# Side-chain changes in a minibinder against a DUF2130 protein

A tryptophan, set among charged side chains, marks one end of a long, largely hydrophobic helical surface on the DUF2130 domain-containing protein of Nitrosomonas sp. Nm33. A 74-residue minibinder lays two helices along this surface. All structures and effects on binding described here are computed, and are best read as informed guesses rather than measurements.

Target sequence: MLLNRLRKVISGGDVLHYVFSRSGQQSGVILWESKRTKNWSDAWLVKLREDQRNAKAEVSILVSQALPKGIETFDVVEGVWVAHPRVALPVATILRHALLQVSLARQVSEGQQTKTEMVYQYLTGPRFRQRIEAIIEAFATMQEDLDKERKVIMTQWAKREEQIERVMGATVGMYGDLQGIAGKSLQEIAGLEFEAIEIKELDL

Starting binder sequence: NKKLKQLMQEFKEVAQELLKVMRKLMAISKAAKADPKNNKKHNKIFRKLLKEGIAVFWEMMDVFFKVLAQVIAS

Modelled complex:
């Protein structure tokens, strides 16, 4: 999992994280902002998006305990990843890994704008968010419950069973999402001679 | 396209591994509810399996993004 290295650069009051591959090549830039204020402000998104453009960062993340209504852990809001501190580290880990893999694929397959857009739309869409949220939140909840001293044994085990079911459901869902994404890609290729456009030309 | 199929099969296998760990966690939960006087023992086993589940999850995410990258590359 830890194939990436991060470098922090402070710019304009924001933290820039440069994502590098194992070979040392830069895979992307993540702009981080942390807010500790009590109330959410939509103005944070406007400023962070402007800072993202100026820094040429591929992804921006806003970490805050105060979240927009309807968001409990994380979501993509107007092109910005917004995350509660409780899940910020795993969300950042996912984004770092995604930048590494997507950047590598783009270098190999220049001109694959449609497939890149399809993958990006999925990664920034509600289905991916819901799957990851279910798993990350469930693991975090179970770890927190185990760390607490509890006197109500039955209630705690029932709560853990609920979270286990959430992980199982999300895992099956992620498989289905990949089948759908891969199936569309395979259908698009099936109308063409696979041998003539072999994956070998696209592998690196 | 063979690489995409191979990665999809690899993802299926690691996802099944995660489900297997989750089922073990469920089994421990049910055992613990049936035997509350040994709750510390069950919590210890649960914590160990939970760590395993989290590790398998990250392995699954690695393959997941490889599938997505292969979709782009193909």
């Amino acid at each position: 999992m830890l194939l990436n290295r991060l470098r922090k650069v402070i710019s304009g009051g924001d933290v820039l994280h440069y994502v590098f591959s194992r070979s040392g090549q830069q895979s992307g830039v993540i702009l981080w902002e942390s807010k500790r204020t009590k109330n959410w402000s939509d103005a944070w998104l406007v400023k962070l998006r402007e800072d993202q453009r100026n820094a040429k960062a591929e992804v921006s993340i806003l970490v805050s305990q105060a979240l927009p209504k309807g968001i409990e852990t994380f979501d993509v809001v107007e092109g910005v990843w917004v995350a509660h501190p409780r899940v910020a580290l795993p969300v950042a880990t996912i984004l770092r890994h995604a930048l590494l893999q997507v950047s590598l694929a783009r270098q190999v397959s220049e001109g694959q704008q449609t497939k890149t857009e399809m993958v990006y739309q999925y990664l920034t869409g509600p289905r991916f968010r819901q799957r990851i949220e279910a798993i990350i939140e469930a693991f975090a909840t179970m770890q927190e419950d185990l760390d607490k001293e509890r006197k109500v044994i039955m209630t705690q085990w029932a709560k853990r069973e609920e979270q286990i079911e959430r992980v199982m459901g999300a895992t099956v869902g992620m498989y289905g999402d990949l089948q759908g994404i891969a199936g569309k890609s395979l259908q698009e290729i099936a109308g063409l001679e696979f041998e003539a456009i072999e994956i070998k030309e696209l592998d690196l | 396209n063979k690489k995409l199929k191979q990665l999809m099969q690899e993802f299926k296998e690691v996802a099944q591994e995660l489900l297997k760990v989750m089922r073990k966690l469920m089994a421990i939960s049910k055992a613990a509810k049936a035997d509350p006087k040994n709750n510390k023992k069950h919590n210890k086993i649960f914590r160990k399996l939970l760590k395993e589940g989290i590790a398998v999850f990250w392995e699954m995410m690695d393959v997941f993004f490889k599938v997505l990258a292969q979709v782009i590359a193909s």

Mutations always refer to the binder, and each mutant is built on the best design so far, initially the starting sequence.

## 1. N43E and G53E

Relative to the starting design, N43E with G53E is predicted to disfavor complex formation. In helix 2, N43 touches target L146 and hydrogen-bonds to target R160, while G53 grazes target F139. The mutant has no reliable placement on the target. A charge beside F139 may be costly, but the two effects cannot be separated.

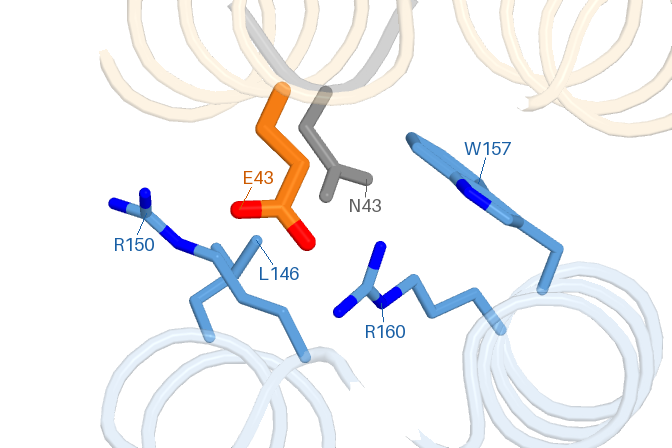
N43E with target L146, R150, W157 and R160; in close-ups, the old side chain is gray, the new one orange and target residues blue. These views use one predicted model apiece and draw its polar contacts as dashes; a bond that most other predictions lack is treated as absent in the text.

## 2. K33R

As a variant of the starting design, K33R is expected to bind about equally well. In helix 1, either side chain lies against target M154 and W157 and forms a salt bridge with E161. Both offer a hydrocarbon stem and a positive tip, which probably makes them interchangeable.

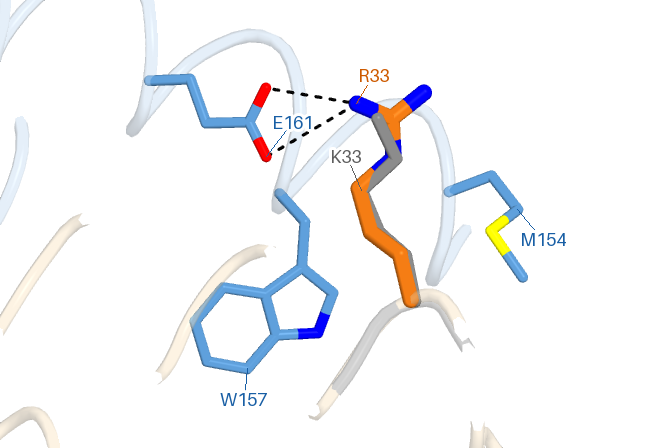
K33R with target M154, W157 and E161.

## 3. A32V

A32V leaves the predicted interaction essentially unchanged. Valine touches target W157 from helix 1, as alanine does, and gains no new partner. Binder K33 loses contact with W157, and A73 loses its backbone hydrogen bond to target S109, at no evident cost.

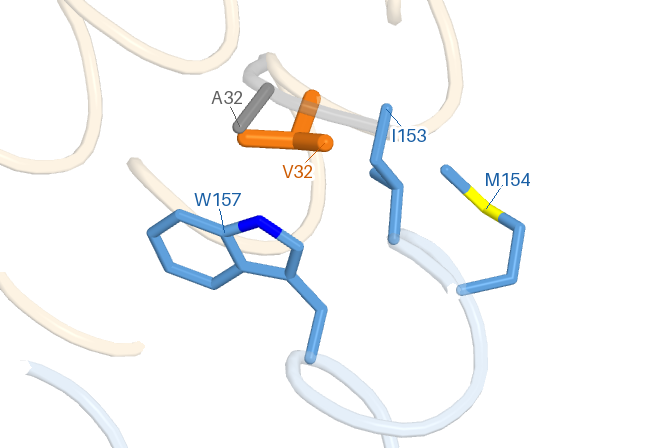
A32V with target I153, M154 and W157.

## 4. L68V and I72F

Together, L68V and I72F appear to make the modelled complex less favorable. Late in helix 2, L68 nestles among target V119, L123, L178 and I181, and I72 meets target A105, T116 and V119. The mutant's position is uncertain. Valine may underfill its pocket, or phenylalanine may crowd the neighboring one.

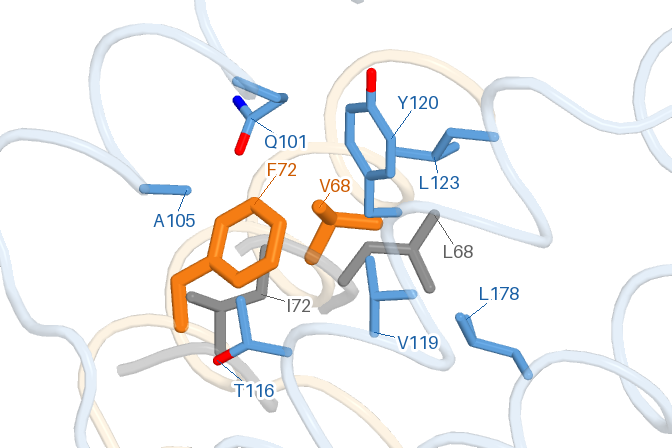
I72F and L68V with target Q101, A105, T116, V119, Y120, L123 and L178.

## 5. K33M and Q70W

The K33M and Q70W mutant is predicted to be a weaker binder. Methionine cannot keep the salt bridge to target E161, and tryptophan adds bulk at a helix 2 position with no consistent target partner. Either could matter, and no dependable arrangement emerges to distinguish them.

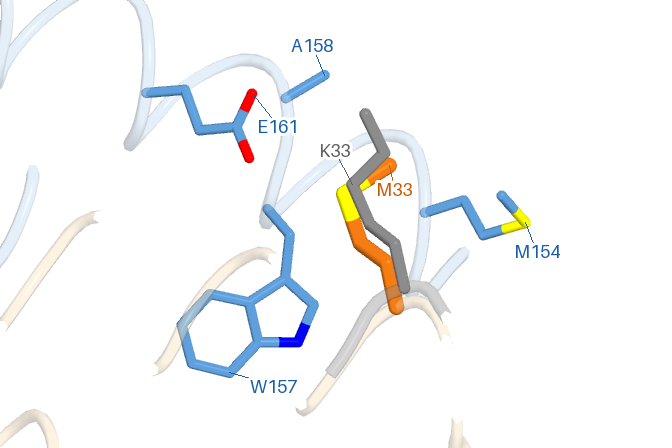
K33M with target M154, W157, A158 and E161.

## 6. F11L and A32K

F11L with A32K has little effect on the computed interaction. In helix 1, leucine keeps the phenylalanine's contacts with target Y175 and L178 but misses M174. K32 still touches target W157, while binder K33 no longer does. Neither an aromatic ring at 11 nor a small residue at 32 seems essential.

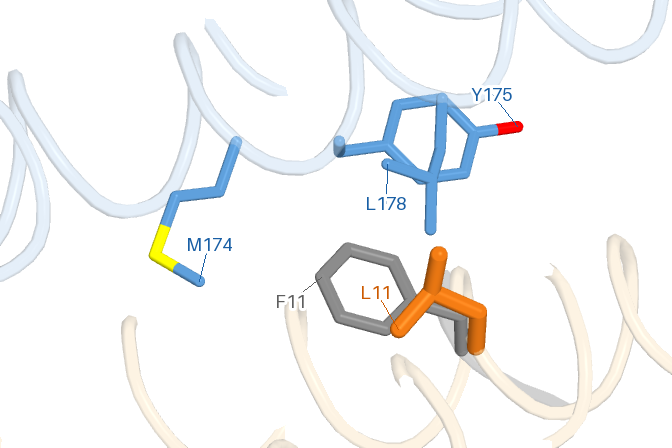
F11L with target M174, Y175 and L178.

## 7. K30A and K33R

Compared with the starting design, K30A with K33R seems to leave predicted complex formation unaffected. Helix 1 position 30 only brushes target E161, as lysine or alanine, so its charge probably contributes little. R33 again preserves the salt bridge and the contacts with target M154 and W157.

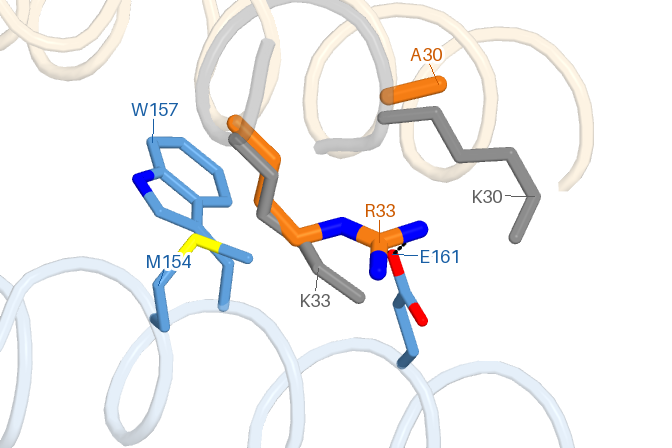
K33R and K30A with target M154, W157 and E161.

## 8. P36M and F57Y

With P36M and F57Y, the binder is expected to hold the target less well. P36, in the loop between the helices, skims target I153, and F57 in helix 2 rests against target I135 and F139. The mutant is not placed with confidence. Losing proline may loosen the loop, or the tyrosine hydroxyl may suit its nonpolar surroundings poorly.

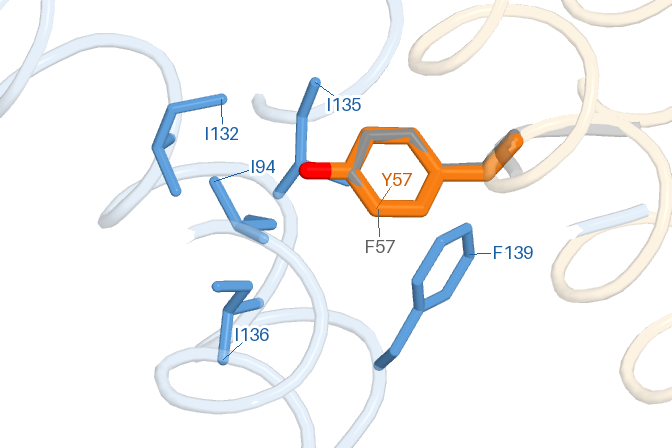
F57Y with target I94, I132, I135, I136 and F139.

## 9. L18N and V67L

Combining L18N and V67L weakens the predicted interaction. L18 in helix 1 touches target T171, and V67 in helix 2 touches target L178. Asparagine brings a polar amide into a hydrophobic region, and leucine needs more room than valine. With the mutant's geometry unresolved, neither can be singled out.

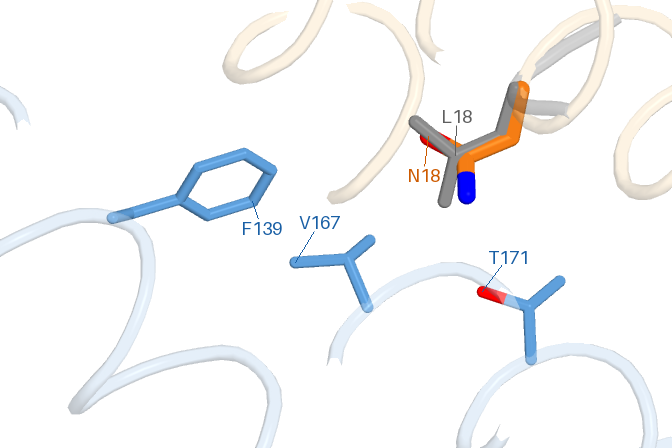
L18N, overlaid on the earlier design's pose, with target F139, V167 and T171.

## 10. D62T

Relative to the starting design, D62T is computed to disfavor the complex. D62 in helix 2 hydrogen-bonds to target H97, whereas the mutant has no trustworthy binding position. Threonine is uncharged and branches near the backbone, so it may replace the carboxylate poorly.

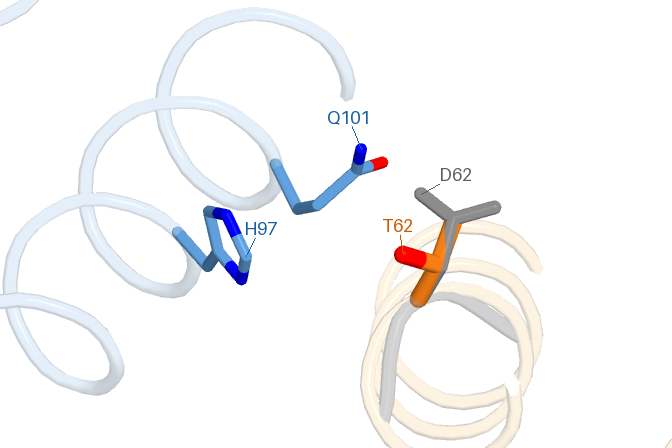
D62T with target H97 and Q101.

## 11. L18F

The L18F variant is a stronger predicted binder than the starting design. The ring retains contact with target T171 and also reaches F139 and V167, plausibly filling hydrophobic space that leucine leaves open. This comes despite lost contacts between binder F11, I54 and A73 and target M174, Q143 and S109, respectively. The mutant becomes the best design so far.

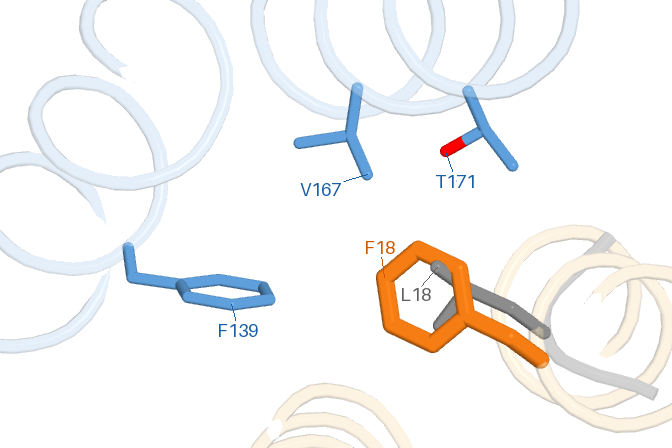
L18F with target F139, V167 and T171.

## 12. M26E and F65L

M26E with F65L reduces the expected strength of the interaction. In helix 1, M26 lies along target E161, I164 and E165; glutamate gives up this packing and brings a like charge near E165. In helix 2, F65 contacts target I94, H97, A98, Q101, L123 and F128, of which leucine keeps only H97 and A98. Repulsion and lost packing could both contribute, and gains elsewhere, such as binder I72 reaching target V102, do not compensate.

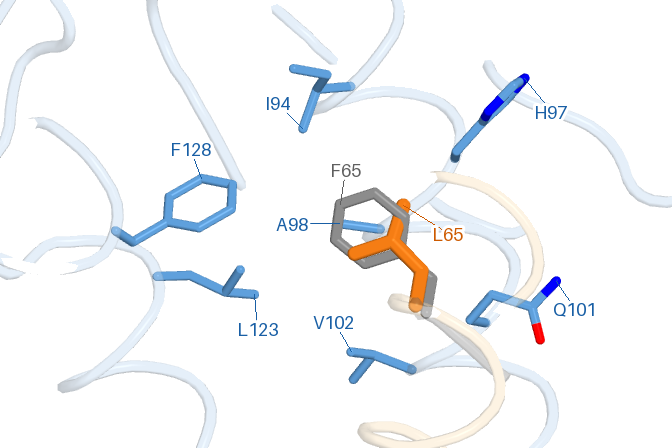
F65L with target I94, H97, A98, Q101, V102, L123 and F128.

## 13. L25M and K33R

Against the best design so far, L25M with K33R is predicted to favor complex formation. In helix 1, methionine keeps the leucine's contact with target I164 and extends to M142. R33 retains its partners and now also lies against target E161. Binder N39 trades contact with target I153 for a hydrogen bond to the V152 backbone. The earlier neutrality of K33R points toward methionine, but L25M is not tested alone. Both mutations are carried forward.

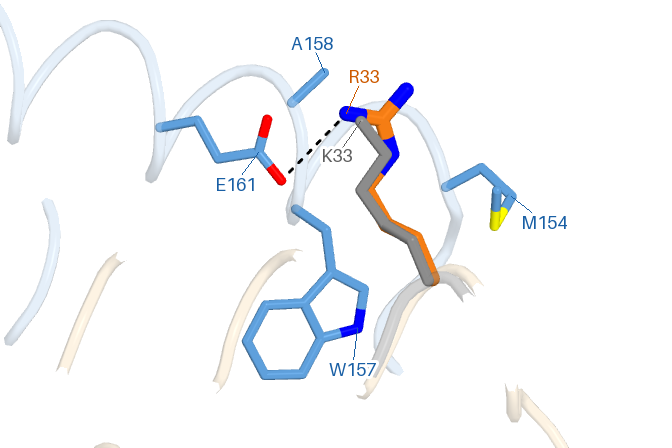
K33R with target M154, W157, A158 and E161.

## 14. K2E

K2E is expected to bind about as well as the best design so far. At the start of helix 1, neither side chain consistently meets the target, which probably explains the tolerance of charge reversal. Binder K12 loses target I197, and R47 loses a salt bridge to target D147, without apparent penalty. The mutation is not kept.

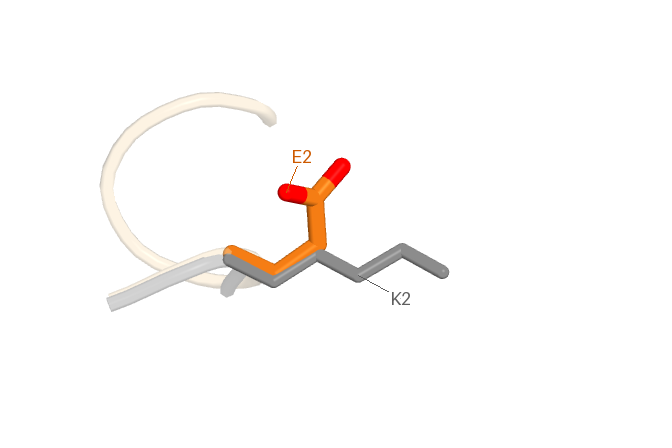
K2E, with no target residue close enough to be drawn.

## 15. D62L and F64L

D62L with F64L greatly weakens the predicted interaction. By this stage D62 only brushes target H97 and Q101, while its helix 2 neighbor F64 sits among target Y122, F128, M174 and L178. The mutant cannot be positioned reliably. Leucine may underfill that pocket, but D62T alone is also unfavorable, so losing the aspartate may matter too.

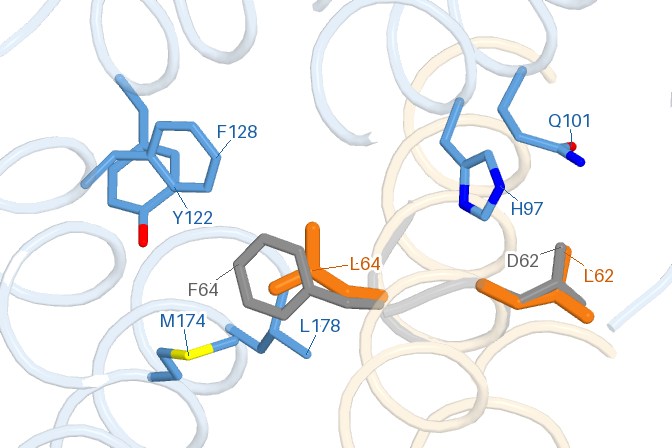
F64L and D62L, overlaid on the earlier design's pose, with target H97, Q101, Y122, F128, M174 and L178.

## 16. F46E and A73L

Relative to the best design so far, F46E with A73L appears to favor the modelled complex. In helix 2, F46 contacts target M142, L146, W157, R160 and I164; glutamate keeps L146 and exchanges the remaining packing for a salt bridge to R160. At the helix end, A73 grazes target S109, whereas leucine reaches A105 and V108. Binder W58, M60 and M61 gain contacts, while K12, M25 and S29 lose some. The salt bridge, the added hydrophobic contact or both may account for the gain, and both mutations are kept.

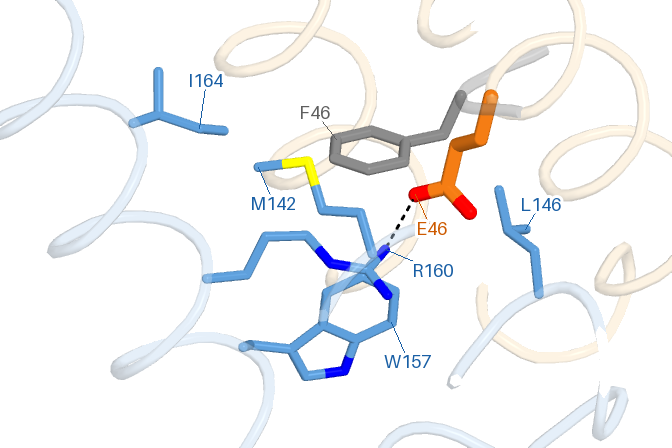
F46E with target M142, L146, W157, R160 and I164.

## What the predictions favor

The best design overall carries L18F, L25M, K33R, F46E and A73L. It has a confidently modelled interface and is predicted to bind far better than the starting design.

Final binder sequence: NKKLKQLMQEFKEVAQEFLKVMRKMMAISKAARADPKNNKKHNKIERKLLKEGIAVFWEMMDVFFKVLAQVILS

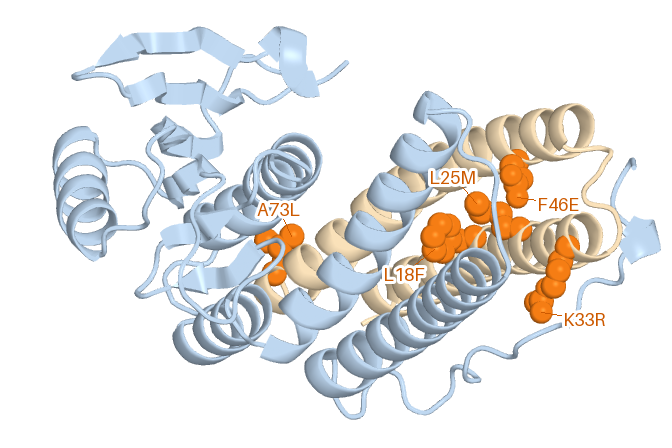
The final complex, with the target pale blue, the binder pale orange and side chains that differ from the start as orange spheres.

The predictions favor a long hydrophobic face. Binder F18, M22, L50, I54 and F57 surround target F139, with phenylalanine preferred over leucine at 18. Further along, W58, F64 and F65 supply large rings, and L68 and I72 supply aliphatic packing. Methionine at 25 and leucine at 73 extend this face, although each is supported only as part of a pair.

Polar positions are best matched to their partners: lysine or arginine at 33 for target E161, glutamate at 46 for target R160, and aspartate at 62 near target H97. Binder positions 2, 11, 30 and 32 tolerate the substitutions tried.

The predictions argue most directly against threonine at 62. More tentatively, since the evidence comes from paired mutations, they discourage smaller side chains at 64, 65 and 68, a ring at 72, polar groups at 18, 53 and 57, loss of charge at 33, and an acid at 26 facing target E165.